# Antibody Fv replacements against a DUF6898 domain-containing protein

The target is a DUF6898 domain-containing protein from Rhodospirillales.

Target sequence: MAGDIDVGEVLFEFIRVGNAVKVTAFHVPTLTEISIVGARGASEAHLKLLGLKRLEYVLAKQRGEG

Starting Fv: VH: QVQLVQSGAEVKKPGASVKVSCKASGYTFTNHGINWVRQATGQGLEWMGGMIPAFDIIGYAQKFQGRVTMTTNTAISTAYMELSSLRSEDTAVYYCVRELPLGPLHLPNGVYDPWGQGTLVTVSS VL: QSVLTQPPSASGTPGQRVTISCSGSSSIGDDTKISWYQQLPGTAPKLLIYSNNKRPSGVPDRFSGSKSGTSASLAIGGLQSEDEADYYCAAPDENVALLVVFGGGTRLTVL

Modelled complex:
């Protein structure tokens, strides 16, 4: 297994837009930002995970991991 | 060596609480998910809850919501699981497990390696 | 919630190949990754297979995993007496964050 890689800090922003929430996740070490739309009734943990899943996909793509 | 070492066996009376510790070594504690799984004697494996310390994310199985609290002390790379209002059916071996780091953010993937050695909690009157 | 179904028992004789099935009541789709755990009597479970068919270091190559459509399978070739254990499949739940669903377990007896 490769050495232990620091995941880095992620900053979250949640903005209500009608019956939805715009979730923005910003990965500090790579300056990568994504936004996704989640349900207004979803928990903060769920919304964070939605943002993180999209962010992980983008980060993997940047590293050629796909 | 990546290792999870748990606190020792406990005997409790119904209505009491138990707090099991899990000390991690050999990796950066905050970079990985940590979960708790229990197994009653002769029974299968049951997920109780988990957390991702780096992102302040925590989730509990609905069955334990309101009775379980999972915390960490990152300074000593230690996770804790506290279960309150104990009943006889809570008699089980409790395991802490690390999420295997398969993506750049080490997000939950349902793959656990390693497992702690287990902590037997016996609830008897 | 998702359910993973395994046969409650399986058996074989030394040298045989045995398979243990794992099927979901909800979708085991293209993106669902299955893991397998071996639990020897009196010990903690140990990761045996991850990402459907990958072996961690130290797991003999006579253990293999596969996934086809809605079901997954663990195969143990060249069965040995030390393979007598409980085997669990597991998968992340598609809907509940962080939740991992385990199969009910299969007790393998080596005759």
């Amino acid at each position: 297994m490769a050495g232990d890689i620091d995941v880095g800090e992620v900053l979250f922003e949640f903005i209500r837009v009608g019956n939805a929430v715009k979730v923005t996740a910003f990965h500090v070490p790579t300056l990568t930002e994504i936004s996704i739309v989640g349900a207004r009734g979803a928990s903060e943990a769920h919304l964070k995970l939605l943002g993180l899943k999209r962010l992980e996909y983008v980060l993997a793509k940047q590293r050629g991991e796909g | 060596q990546v290792q999870l070492v748990q606190s020792g066996a406990e005997v409790k009376k119904p209505g009491a609480s138990v707090k099991v510790s899990c000390k991690a070594s050999g990796y950066t504690f905050t970079n990985h998910g940590i979960n708790w799984v229990r197994q009653a004697t002769g029974q299968g494996l049951e997920w109780m809850g988990g957390m991702i310390p780096a992102f302040d994310i925590i989730g509990y199985a609905q069955k334990f919501q309101g009775r379980v609290t999972m915390t960490t002390n990152t300074a000593i790379s230690t996770a804790y699981m506290e279960l309150s209002s104990l009943r006889s059916e809570d008699t089980a071996v409790y395991y802490c497990v690390r999420e295997l780091p398969l993506g750049p953010l080490h997000l939950p993937n349902g793959v656990y390696d390693p497992w702690g050695q287990g902590t037997l909690v016996t609830v008897s009157s | 919630q998702s359910v993973l179904t395994q046969p409650p028992s399986a058996s074989g004789t030394p040298g045989q190949r045995v398979t243990i099935s794992c099927s979901g009541s909800s979708s085991i789709g293209d993106d669902t990754k299955i893991s397998w755990y071996q639990q020897l009597p009196g010990t903690a479970p140990k990761l045996l297979i991850y990402s459907n068919n990958k072996r961690p270091s130290g797991v003999p190559d006579r253990f293999s995993g596969s996934k086809s459509g809605t079901s997954a399978s663990l195969a143990i070739g060249g069965l040995q007496s030390e393979d007598e254990a409980d085997y669990y499949c597991a998968a992340p739940d598609e809907n509940v964050a962080l939740l991992v669903v385990f199969g009910g377990g299969t007790r393998l007896t080596v005759l």

Every gain, loss or lack of change described here, like every structure, is computed rather than measured.

## VH p.Ile57Lys

VH Ile57 (numbering each chain sequentially) sits in CDR-H2, against target Lys48 and Leu49. With lysine there, predicted binding is far weaker, and the starting design stays. The mutant cannot be placed reliably on the target, so its contacts are unknown. Plausibly, a positive charge is unwelcome beside target Lys48 and makes a poor partner for nonpolar Leu49.

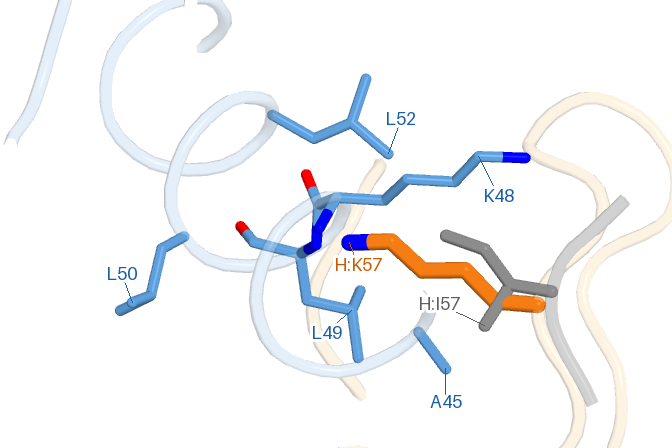
VH p.Ile57Lys laid onto the earlier pose, with the old side chain gray, the new one orange and target residues, including Lys48 and Leu49, blue. Here and below, any dashes link polar atoms that lie close in one sampled model; the discussion ignores those that don't recur across predictions.

## VH p.Leu107Ala + VL p.Leu98Phe

VH Leu107 in CDR-H3 touches target Leu52, Lys53 and Glu56, while VL Leu98 in CDR-L3 meets target Leu49. The predicted effect is neutral, and neither replacement is kept. The alanine still reaches target Leu52 and Lys53, its backbone hydrogen-bonds to Glu56, and the phenylalanine stays on Leu49. New contacts elsewhere, with target His27, Ala45 and His46, may offset the smaller side chain.

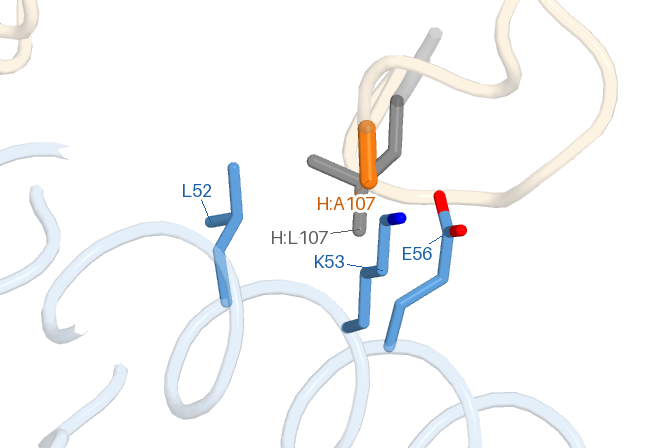
VH p.Leu107Ala with target Leu52, Lys53 and Glu56.

## VH p.Tyr27Glu + VH p.Leu107Met

VH Tyr27 in CDR-H1 only grazes target Asp4, and VH Leu107 lies along target Leu52, Lys53 and Glu56. This pair is predicted to impair binding. The glutamate sits near target Asp4, suggesting charge repulsion. However, the methionine also misses target Lys53, and VH Phe55 loses target Val7, so the blame cannot be assigned to one replacement.

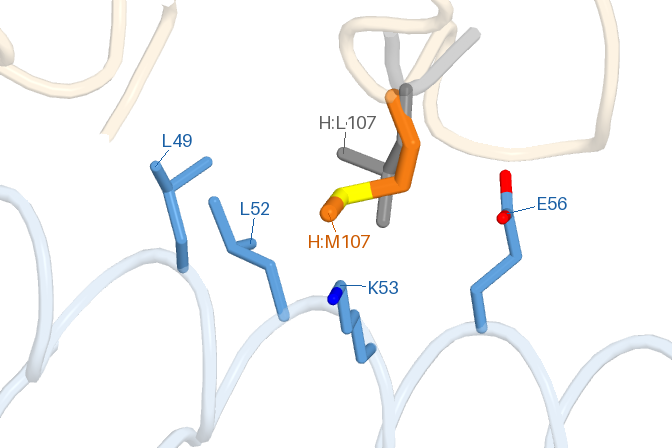
VH p.Leu107Met beside target Leu49, Leu52, Lys53 and Glu56.

## VH p.Tyr27Val + VH p.Asp56Asn

Both original residues are peripheral: VH Tyr27 brushes target Asp4, and VH Asp56 in CDR-H2 brushes target Lys48. The mutant is inferior by the score. The asparagine remains marginal and the valine has no lasting contact, but VH Thr28 and Asn31 lose their hydrogen bonds to target Asp4 and Ile5, respectively. That suggests a disturbed CDR-H1.

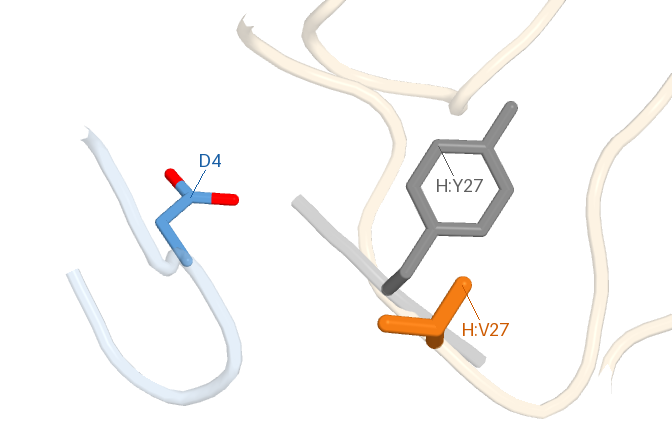
VH p.Tyr27Val with target Asp4.

## VL p.Ala97Val

VL Ala97 in CDR-L3 scarcely reaches target Leu49. Valine leaves predicted binding about the same and is not adopted. It does fit against target Ala45, His46 and Leu49, so added contact alone need not make a better design.

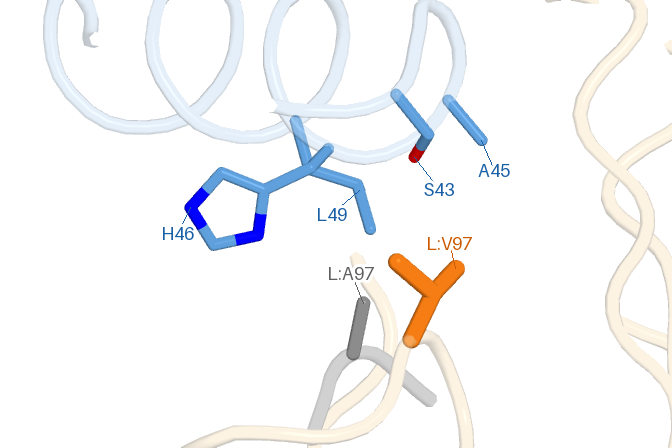
VL p.Ala97Val near target Ala45, His46 and Leu49.

## VH p.Tyr27Met

Here VH Tyr27, with its faint contact to target Asp4, is replaced alone. The predicted effect is negative. Methionine makes no stable target contact, VH Asn31 loses its hydrogen bond to the target Ile5 backbone, and VH His32 loses its bond to target Asp4. The aromatic ring probably braces CDR-H1 so that its neighbors can engage, which would also fit the glutamate and valine mutants.

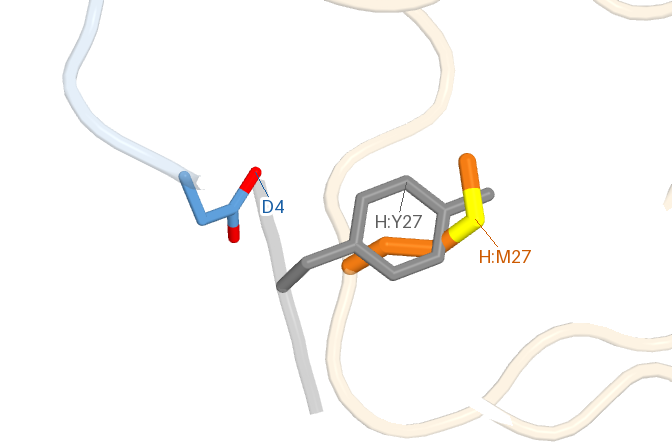
VH p.Tyr27Met with target Asp4.

## VH p.Phe55Gly + VL p.Leu98Phe

VH Phe55 in CDR-H2 nestles among target Val7, Val10 and Leu52, and its backbone hydrogen-bonds to Lys48. VL Leu98 rests on target Leu49. Together, the replacements are predicted to diminish binding.

Glycine only skims target Phe12 and Lys48. The new VL phenylalanine covers target Ala45 and Leu49, while other contacts are both gained and lost. Since VL p.Leu98Phe also appears in a neutral mutant, removing the VH ring from its hydrophobic patch is the likelier cause, though it is not isolated.

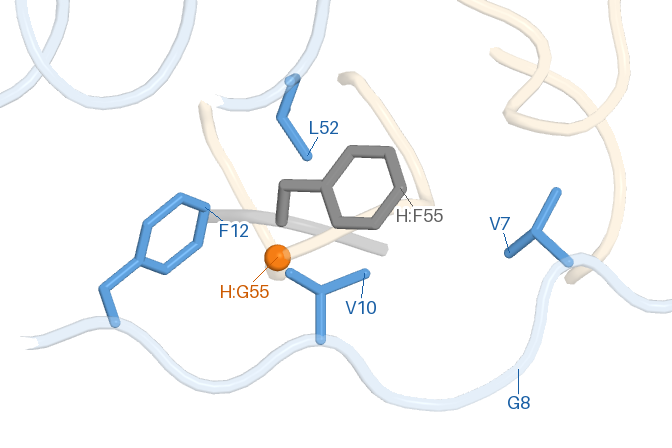
VH p.Phe55Gly with target Val7, Val10, Phe12 and Leu52.

## VH p.Thr28Asn + VH p.Phe55Gln

VH Thr28 in CDR-H1 hydrogen-bonds to target Asp4 through its side chain and backbone. VH Phe55 covers target Val7, Val10 and Leu52 and bonds to Lys48. Predicted binding is weaker for this pair. Asparagine retains just the backbone bond, and glutamine just the contact with target Leu52. A polar amide probably suits that greasy patch poorly, although either replacement could contribute.

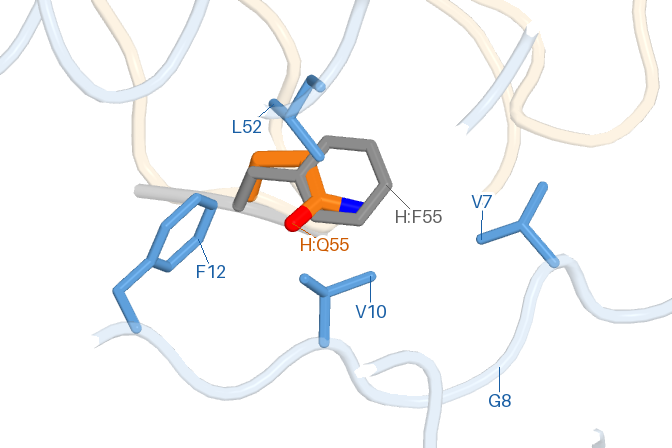
VH p.Phe55Gln beside target Val7, Val10 and Leu52.

## VH p.Leu105Ile

VH Leu105 in CDR-H3 lies against the target's helical Leu52, Leu55, Glu56 and Leu59, with a backbone hydrogen bond to Glu56. The predicted effect of its isomer is strongly negative. Isoleucine touches only target Leu52 and Glu56, the backbone bonds from VH positions 105 and 106 to Glu56 disappear, and VH Pro104 leaves target Ala60. Branching closer to the backbone probably keeps the loop from seating properly.

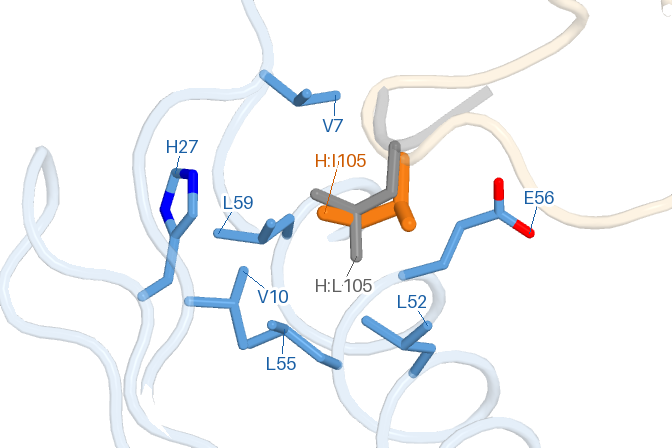
VH p.Leu105Ile with target Leu52, Leu55, Glu56 and Leu59.

## VH p.His32Arg + VH p.Phe55Leu

VH His32 in CDR-H1 hydrogen-bonds to target Asp4, and the VH Phe55 ring contacts target Val7, Val10 and Leu52. By the score, this mutant is far inferior. Leucine preserves the phenylalanine's contacts except for target Val10. Arginine finds no steady partner, and VH Thr28 and Asn31 lose their hydrogen bonds too. Despite its complementary charge, arginine may be too long for the site around target Asp4, but its share of the effect is uncertain.

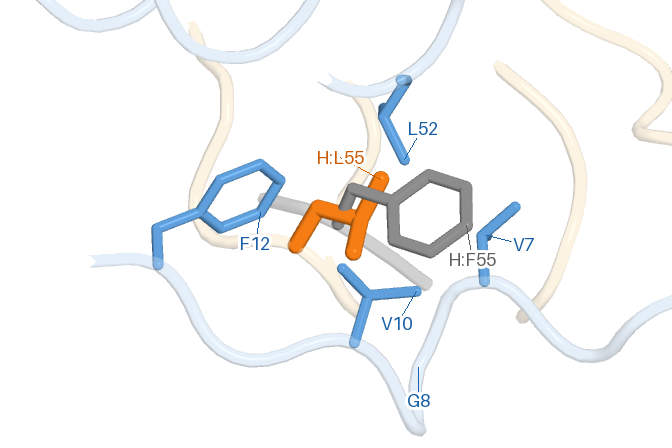
VH p.Phe55Leu near target Val7, Val10 and Leu52.

## VH p.Thr28Leu + VL p.Asn95Met

VH Thr28 bonds to target Asp4 through its hydroxyl and backbone, whereas VL Asn95 in CDR-L3 has no persistent target contact. The pair is predicted to improve binding and becomes the best design so far.

Leucine keeps the backbone bond and lies against target Asp4 and Asp6, while methionine remains unengaged. VH Asp56 gains a backbone bond to target Lys48 and VH Ile57 reaches target Ala45, although VH Asn31 loses its bond to target Ile5. Broader packing may outweigh the lost bonds, but neither replacement is tested alone.

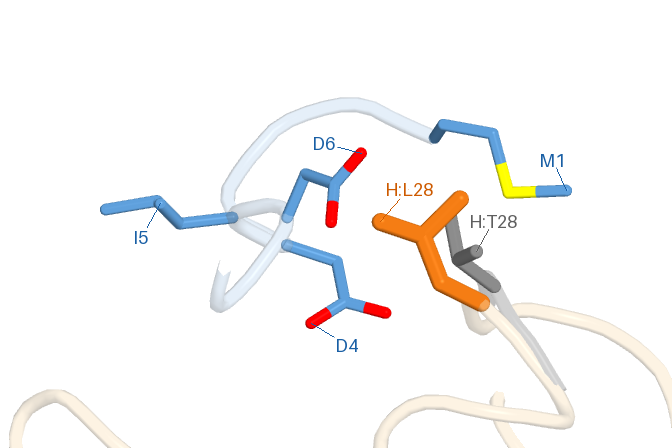
VH p.Thr28Leu with target Met1, Asp4, Ile5 and Asp6.

## VH p.Ala54Ile

VH Ala54 in CDR-H2 makes only glancing contact with target Val7. Isoleucine is predicted to boost binding, so it joins the best design so far. It settles against that valine, and the larger nonpolar side chain probably extends the hydrophobic patch formed by neighboring VH Phe55.

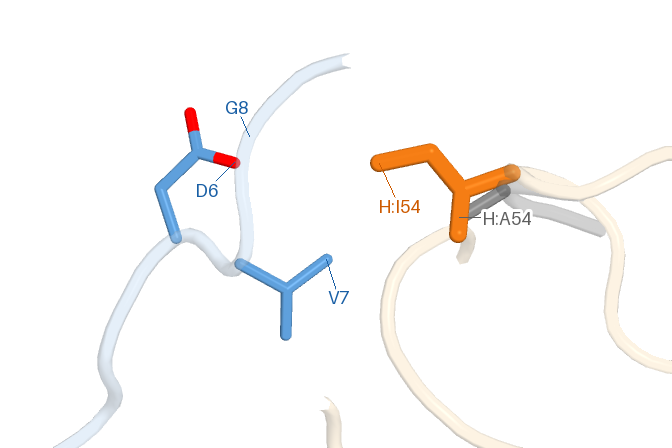
VH p.Ala54Ile beside target Asp6, Val7 and Gly8.

## VH p.His106Gly + VH p.Leu107Gly

In the current CDR-H3, VH His106 touches target Val7, and VH Leu107 touches target Leu52, Lys53 and Glu56. Predicted binding is much weaker with the glycines, which are discarded. No trustworthy model of the complex emerges. Removing adjacent side chains presumably costs buried surface and loosens the loop.

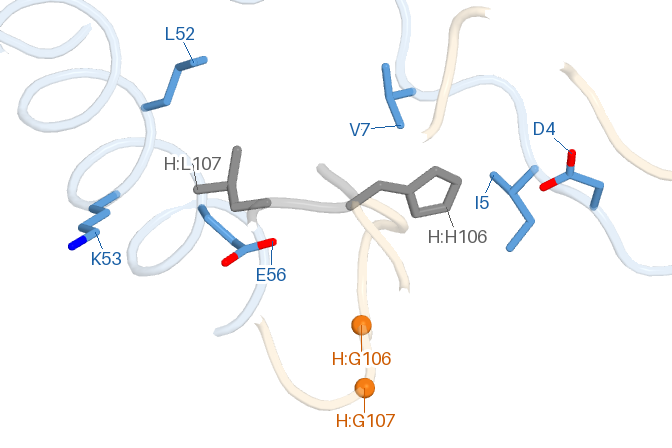
VH p.His106Gly + VH p.Leu107Gly laid onto the earlier pose, with target Val7, Leu52, Lys53 and Glu56.

## VL p.Glu94Asp

VL Glu94 in CDR-L3 has no consistent partner on the target. Shortening it has essentially no predicted effect, and glutamate stays. Aspartate keeps the charge and only brushes target His46, so there is probably little to gain or lose.

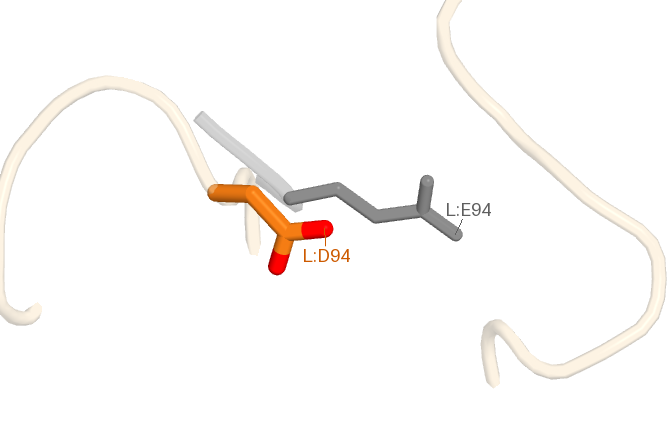
VL p.Glu94Asp, with no target residue near enough to draw.

## VH p.Ile58Glu + VH p.Pro108Gly

VH Ile58 in CDR-H2 grazes target Ala45, and VH Pro108 in CDR-H3 leans on target Leu49. The predicted effect is positive, and both replacements are kept.

Their own contacts do not explain it: glutamate stays marginal, and glycine gives up target Leu49. Elsewhere, VH Leu28 reaches target Met1, and VH His106 gains hydrogen bonds to the target Ile5 backbone and, through its own backbone, to target Glu56. The loops may settle more favorably, with either replacement responsible.

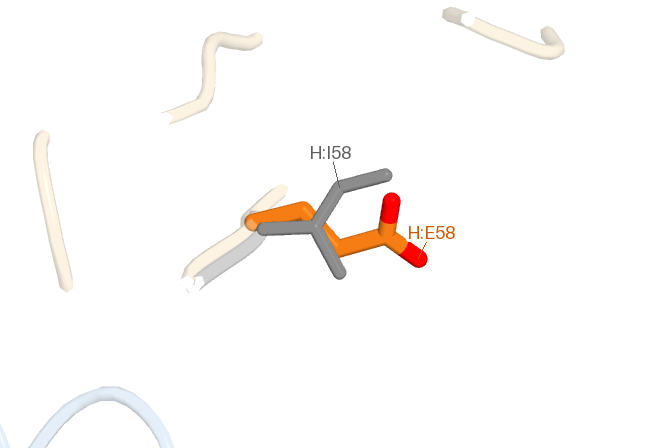
VH p.Ile58Glu, with no target residue near enough to draw.

## The final design and what this target wants

The overall best design carries VH p.Thr28Leu + VH p.Ala54Ile + VH p.Ile58Glu + VH p.Pro108Gly + VL p.Asn95Met. Its predicted binding is far stronger than the starting design's, and its interface is modelled with confidence.

Final Fv: VH: QVQLVQSGAEVKKPGASVKVSCKASGYLFTNHGINWVRQATGQGLEWMGGMIPIFDIEGYAQKFQGRVTMTTNTAISTAYMELSSLRSEDTAVYYCVRELPLGPLHLGNGVYDPWGQGTLVTVSS VL: QSVLTQPPSASGTPGQRVTISCSGSSSIGDDTKISWYQQLPGTAPKLLIYSNNKRPSGVPDRFSGSKSGTSASLAIGGLQSEDEADYYCAAPDEMVALLVVFGGGTRLTVL

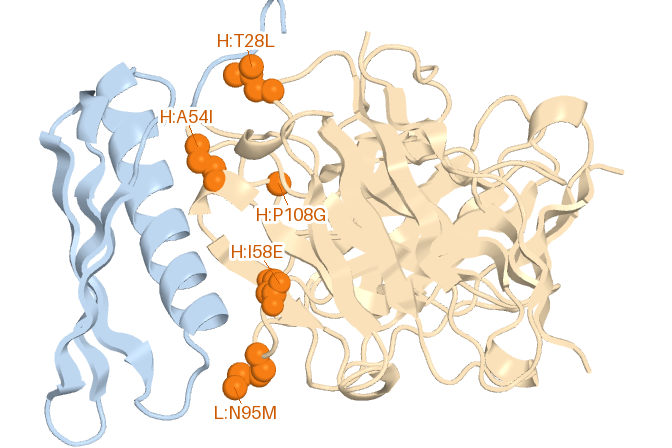
The final complex, with the target pale blue, the binder pale orange and side chains that differ from the start as orange spheres.

The predictions favor a largely hydrophobic VH surface held in place by hydrogen bonds. In CDR-H2, that means a bulky aliphatic Ile54 on target Val7, an aromatic Phe55 across target Val7, Val10 and Leu52, and a nonpolar Ile57 against target Ala45, Lys48 and Leu49. VH Pro104, Leu105, His106 and Leu107 engage the target's helical surface from Leu52 to Arg63, with backbone bonds to Glu56. Leucine's shape appears especially important at VH 105.

For the target's N-terminal loop, the predictions favor VH Leu28 for packing, VH His32 for bonding to target Asp4, and aromatic VH Tyr27, probably as support. VL Ala97 and Leu98 add nonpolar contacts where extra bulk shows no clear benefit.

They argue against lysine at VH 57, isoleucine at VH 105 and loss of the ring at VH 27. On the less direct evidence of paired replacements, they also disfavor small or polar residues at VH 55, arginine at VH 32, and glycines at both VH 106 and 107.